Designing a minibinder against polygalacturonase

How does a small protein grip a surface that is greasy in one stretch and charged in the next? This site on a rosid polygalacturonase offers strands rich in leucine and isoleucine beside loops of serine, asparagine and acidic residues. Covering hydrocarbon is usually favorable, but a polar group stripped of water needs a new partner.

The target sequence is: MVFISLLILINNSSDSTCIEDCSIAMGHDAIALKSGWDEYGIAYGRPTTNVHIRRVNLQSSSGSSLAFGSEMSGGISNVCVEQVHLYNSFSGIEFRTTKGRGGYIQEIIISDVAMENIHTAFSATGQIGSHPDDHFDPNALPVLDHITLQNVIGTNITIAGSFTGIQESPFTSICLSNISLSTTPPASISWVCSNVSGFSQWVFPEPCPSLESSLLNSSSTCLSRLNSSPTQTAVL

The starting minibinder, 83 residues long, is: GSKSNNVEILADSAQDDAIPPGEDVDVKIRIRNLGKKPLYVAAVIEEDDDGNLEVVLVISDDPDDVKDPVKIEAGDDEDIEAS

Nothing here is measured in a laboratory; every structure and outcome is a computed prediction. Each mutant is made from, and compared with, the best design so far, called the current lead.

1. Glu8Gln/Leu34Lys changes a strand residue and a loop residue, neither in steady contact with the target. Does the binder become less sticky? No, it is predicted to become stickier, and this mutant becomes the current lead. Gln8 rests against target Glu20, which Lys34 just brushes. Removing an acid and adding a base plausibly suits this acidic patch, though neither mutation can be credited alone.

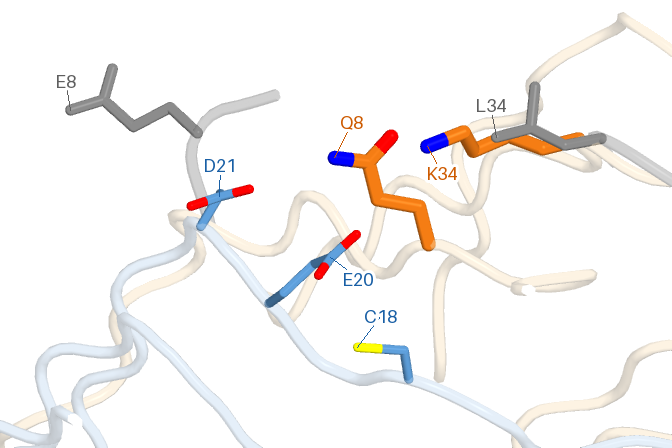
Glu8Gln/Leu34Lys near target Cys18, Glu20 and Asp21, with the old binder laid onto the new pose, old side chains gray, new ones orange and target residues blue. Only one of the repeated predictions is pictured each time, with dashes for its possible hydrogen bonds; the text counts only contacts that most of the models share.

2. Asp16Leu/Asp65Ser replaces two loop acids: the first hydrogen-bonds through its backbone to target Ser61, and the second forms a salt bridge with target Arg46. Is this mutant predicted to bind more strongly? No, it appears comparable and is set aside. Leu16 meets target Ile4 and Met26 and pairs backbones with Ala25 and Gly27, while Ser65 loses the bridge. Gains and losses may cancel.

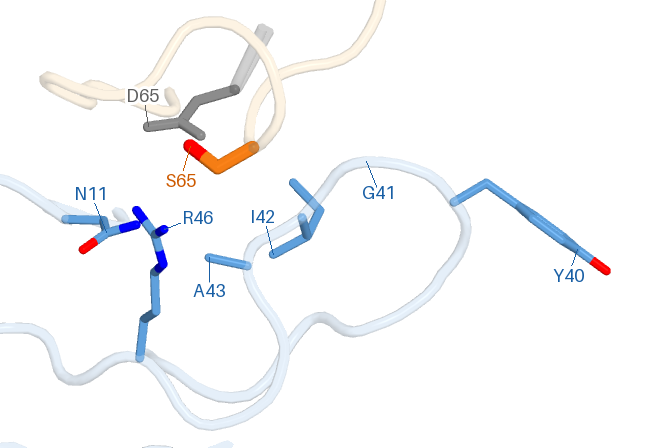
Asp65Ser near target Asn11, Ile42, Ala43 and Arg46.

3. Ala14Val enlarges a loop residue that grazes target Ala25. Does binding rise? No, predicted binding stays flat, and the lead stands. Val14 reaches target Met26, but contacts with target Cys18 and Asp15 disappear elsewhere, perhaps offsetting it.

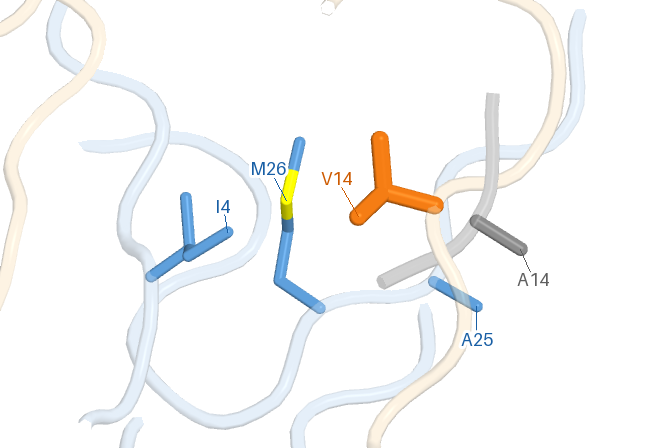
Ala14Val near target Ile4, Ala25 and Met26.

4. Glu54Ser shortens a fourth-strand residue lying against target Leu7. Gain, loss or no change? No change is predicted, so Glu54 stays. Serine still touches Leu7, suggesting that this contact needs neither length nor charge.

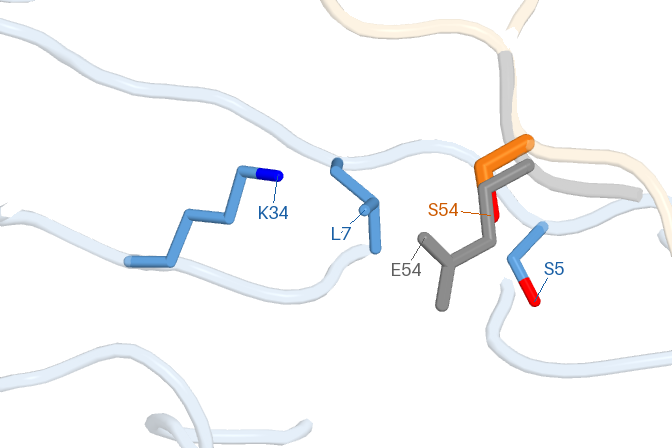
Glu54Ser near target Ser5, Leu7 and Lys34.

5. Val56Leu lengthens another fourth-strand neighbor of target Leu7. Could it give a tighter hold? No, the modelled hold stays similar, and valine is retained. Leucine meets the same partner, so its extra carbon apparently adds little.

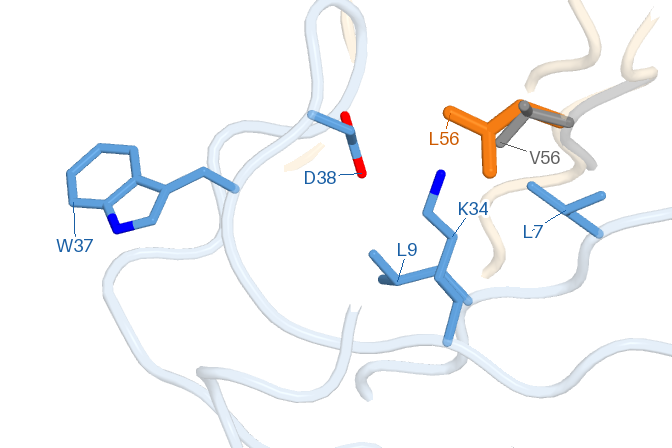
Val56Leu near target Leu7, Leu9, Lys34 and Trp37.

6. Ser4Leu/Ile29Gln alters a loop residue skimming target Ser16 and a second-strand residue skimming target Leu6. Should we expect binding to stay intact, or change? It is predicted to change greatly for the worse, and the mutant is dropped. No reliable pose emerges, so contacts cannot explain why. A polar replacement for Ile29 might unsettle the binder's fold, but either mutation could be responsible.

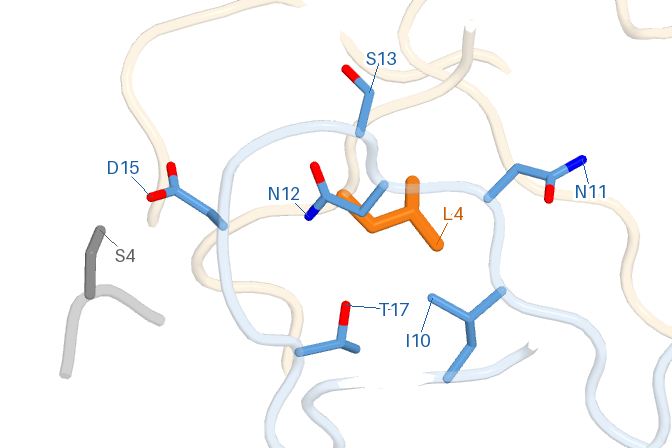
Ser4Leu, with the mutant laid onto the earlier design's pose, near target Asn12, Asp15 and Thr17.

7. Ser2Ala/Glu46Leu changes a loop residue without a steady partner and a third-strand acid close to target Glu39. Does the binder become less sticky? No, it is predicted to be about equally sticky, and the lead is unchanged. Ala2 stays free, while Leu46 settles against target Trp37 and Tyr40. Trading repulsion for aromatic contact sounds favorable, so the contacts leave this result unexplained.

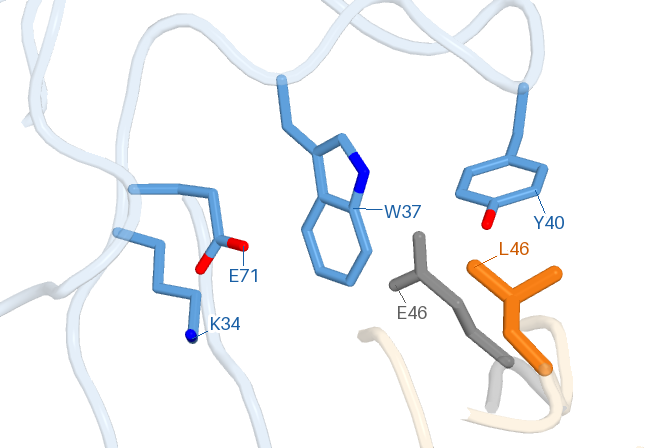
Glu46Leu near target Lys34, Trp37, Tyr40 and Glu71.

8. Asn5Asp/Pro20Ser replaces a first-strand residue touching target Cys18 and a loop residue touching target Met1. Is stronger binding predicted? No, it appears comparable, and neither mutation is kept. Asp5 forms a salt bridge with target Arg54, while Ser20 lets go of Met1, possibly an even exchange.

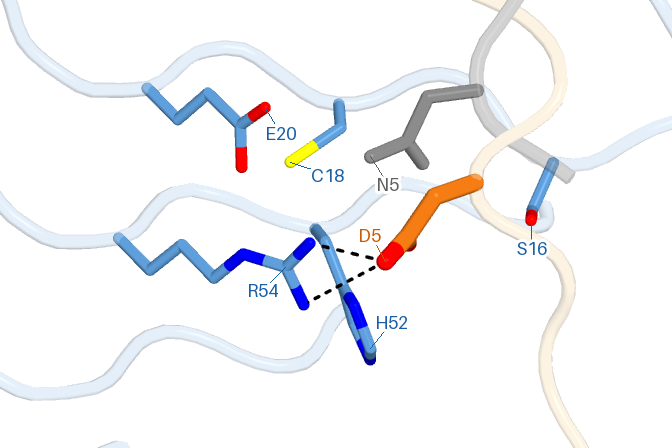
Asn5Asp near target Cys18, Glu20 and Arg54.

9. Asp12Ile/Asp24Glu changes a first-strand acid hydrogen-bonded to the backbone of target Ser23, and a loop acid with no lasting contact. Does binding rise? Yes, predicted binding rises, making this the current lead. Ile12 nestles against target Leu6 and Met26, while Glu24 stays unengaged. The pose shifts, and binder Asn5 pairs backbones with target Ser16 and Cys18. Covering hydrophobic surface is a likely contributor, although the mutations are not tested separately.

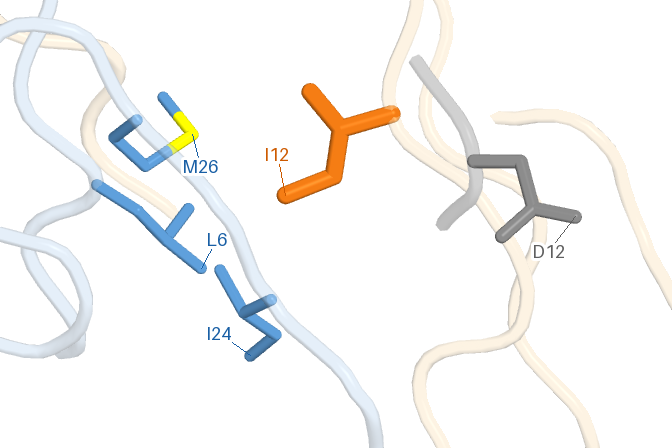
Asp12Ile near target Leu6, Ile24 and Met26, with the old binder laid onto the new pose.

10. Ile12Val/Leu57Tyr trims the side chain against target Leu6 and Met26 and enlarges a fourth-strand residue whose backbone pairs with target Leu7 and Leu9. Gain, loss or no change? A large predicted loss, so the lead stands. Tyr57 keeps the pairing and touches target Leu6, while Val12 exchanges target Met26 for Ile24. The pose shifts and binder Asn5 loses its backbone pairing, perhaps because the altered side chains fit together differently around Leu6.

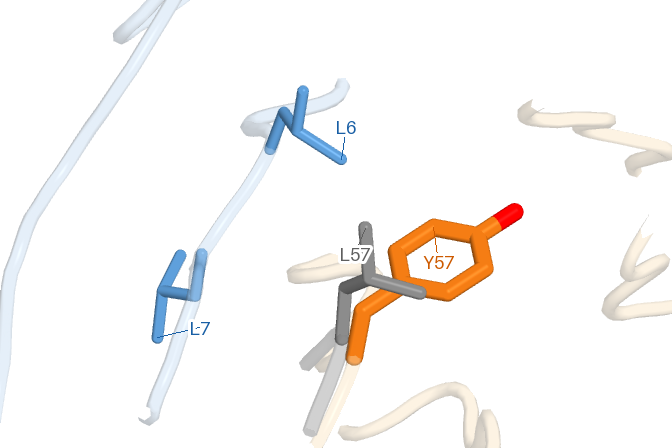
Leu57Tyr near target Leu6 and Leu7.

11. Val7Ala/Leu57Thr shrinks two strand residues, the first backbone-paired with target Cys18 and Glu20, the second with target Leu7 and Leu9. Could this tighten the hold? No, the modelled hold is far looser, and both mutations are discarded. Ala7 keeps only Cys18, and Thr57 slips along to target Ile8 and Ile10 as the pose moves. Side chains may therefore help set how backbones line up.

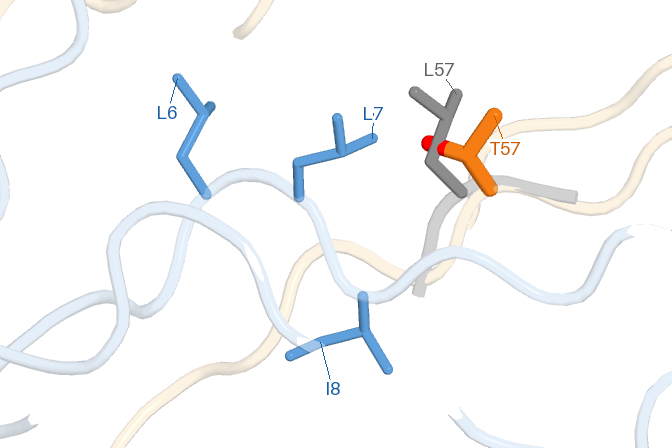
Leu57Thr near target Leu6, Leu7 and Ile8.

12. Glu47Leu replaces a third-strand acid with no regular target partner. Should we expect binding to stay intact, or change? It is predicted to stay intact, and the lead keeps Glu47. Leucine finds no partner either, which probably explains the indifference.

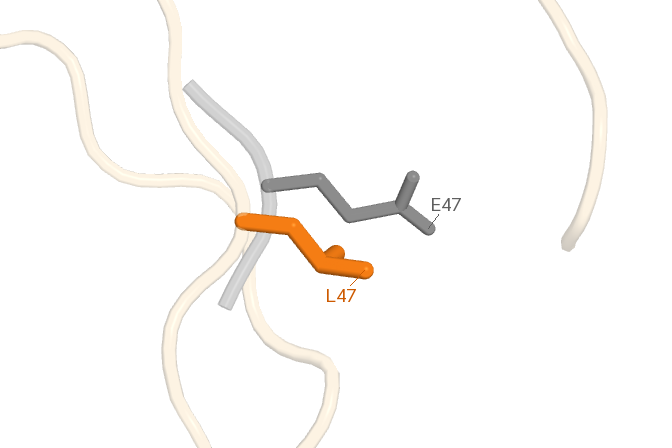
Glu47Leu, with no target residue close enough to be drawn.

13. Asn5Gln/Leu53Pro changes two strand residues: Asn5 pairs backbones with target Ser16 and Cys18, and Leu53 does so with target Phe3 and Ser5 while touching Val2. Does the binder become less sticky? Yes, less sticky in the prediction, so the lead remains. Gln5 keeps its pairing and adds hydrogen bonds to target Asn12 and Thr17. Pro53 touches target Val2 and Ile4 but loses its pairing. Lacking a backbone NH, proline is the likelier culprit.

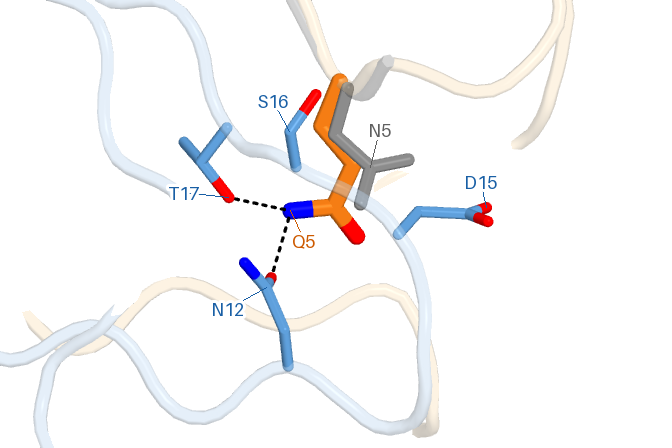
Asn5Gln near target Asn12, Asp15, Ser16 and Thr17.

14. Ile59Asn puts a polar side chain where the fourth strand pairs with target Leu9 and Asn11. Is this mutant predicted to bind more strongly? No, it appears to bind far more weakly and is rejected. Asn59 only grazes target Ile10, Asn11, Asn12 and Thr17, and backbone pairing vanishes both here and at binder Asn5. Isoleucine, hydrophobic and well suited to strands, probably holds this segment in place.

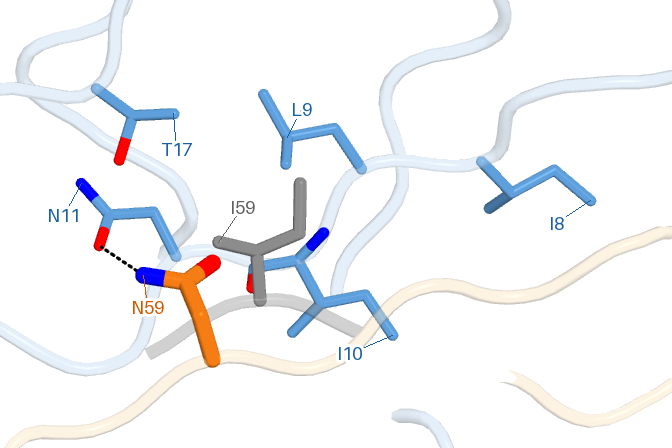
Ile59Asn near target Leu9, Ile10, Asn11 and Thr17.

15. Ala18Ile/Asp61Tyr enlarges two loop residues: Ala18 touches target Met1, and Asp61 hydrogen-bonds to the side chain and backbone of target Ser13, near target Asp15. Does binding rise? No, predicted binding falls sharply, and the lead is retained. Ile18 still touches Met1, while Tyr61 leans on Asp15 without the Ser13 bonds. Those bonds may matter more than relief from charge repulsion, though Ile18 could share the blame.

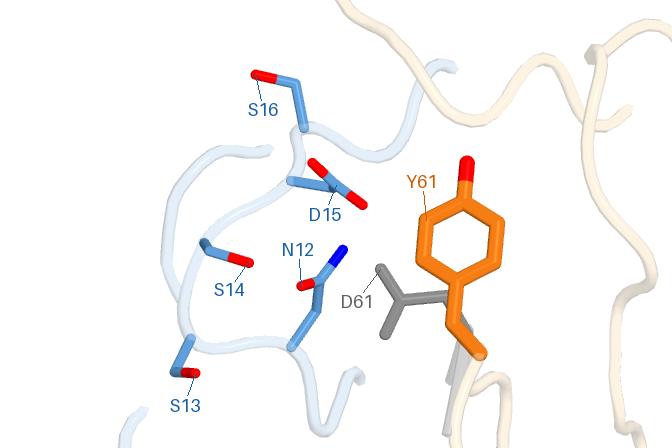
Asp61Tyr near target Asn12, Ser13, Ser14 and Asp15.

16. Asn6Ile replaces a first-strand residue that hydrogen-bonds to target Glu20. Gain, loss or no change? A predicted gain, and this mutant becomes the current lead. Ile6 lies against Glu20, and binder Ser4 gains a hydrogen bond to target Ser16. Glutamate has a hydrocarbon stem to rest on, and a beta-branched residue may also steady the binder's strand.

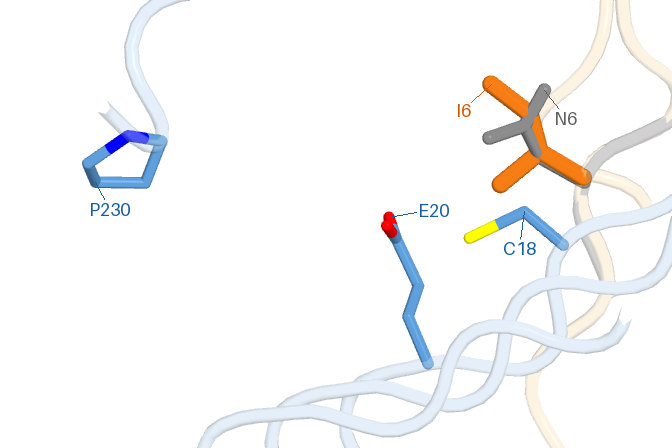
Asn6Ile near target Cys18, Glu20 and Pro230.

17. Ile12Ala/Asp62Glu cuts back the side chain against target Leu6 and Met26 and lengthens a loop acid that brushes target Ser13. Could it give a tighter hold? No, the computed hold is looser, and the mutant is dropped. Neither new residue keeps steady contact. Uncovering the hydrophobic patch is the likely cost, consistent with the aspartate and valine designs also trailing isoleucine at position 12, though each comparison includes another mutation.

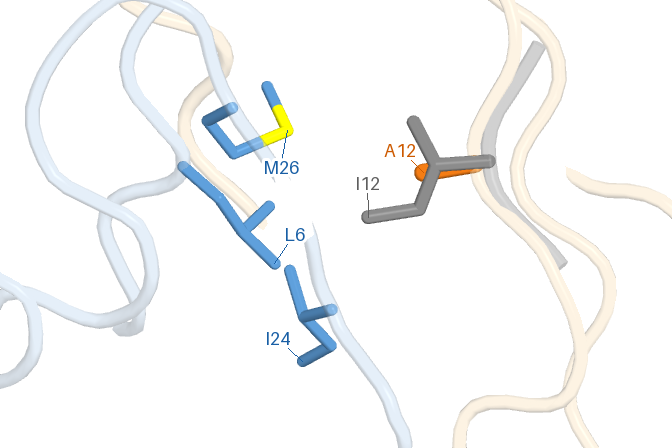
Ile12Ala near target Leu6, Ile24 and Met26.

The best design overall is mutant 16, which carries Asn6Ile/Glu8Gln/Asp12Ile/Asp24Glu/Leu34Lys. It is predicted to bind far better than the start, with a confidently modelled interface.

Its sequence is: GSKSNIVQILAISAQDDAIPPGEEVDVKIRIRNKGKKPLYVAAVIEEDDDGNLEVVLVISDDPDDVKDPVKIEAGDDEDIEAS

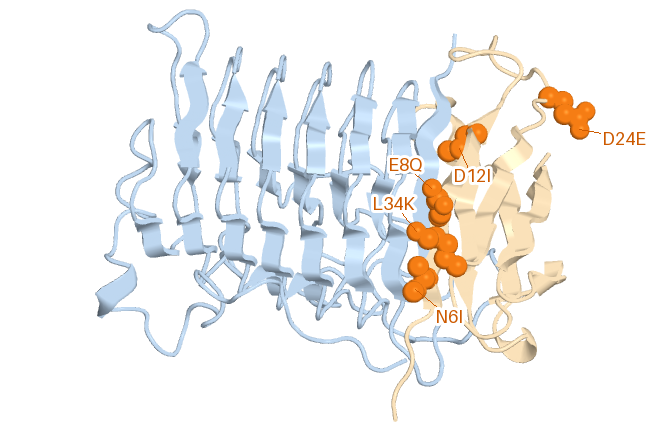
The whole final complex, with the target pale blue, the binder pale orange and side chains that differ from the start as orange spheres.

So what does this target want? The predictions favor backbone pairing along two binder strands: positions 53, 55, 57 and 59 run beside target Phe3 through Asn11, and positions 5 and 7 beside target Ser16 through Glu20. Aliphatic side chains appear to support that arrangement, most clearly Ile59 and Ile6, and probably Val7, Leu53 and Leu57.

Around those strands, the predictions favor isoleucine at binder position 12 to cover target Leu6 and Met26, the combination of neutral Gln8 and positive Lys34 beside target Glu20 and Asp21, and a small hydrogen-bond acceptor at position 61 facing target Ser13. In the final model, binder Lys34 forms salt bridges with both of those acids.

The predictions disfavor asparagine at binder position 59. With the caution owed to paired mutations, they also disfavor proline at 53, tyrosine or threonine at 57, smaller side chains at 7 and 12, tyrosine at 61, and Ser4Leu/Ile29Gln. Extra hydrocarbon at 14, 16, 46, 47 or 56 brings no evident predicted benefit, so a new greasy contact is not enough by itself.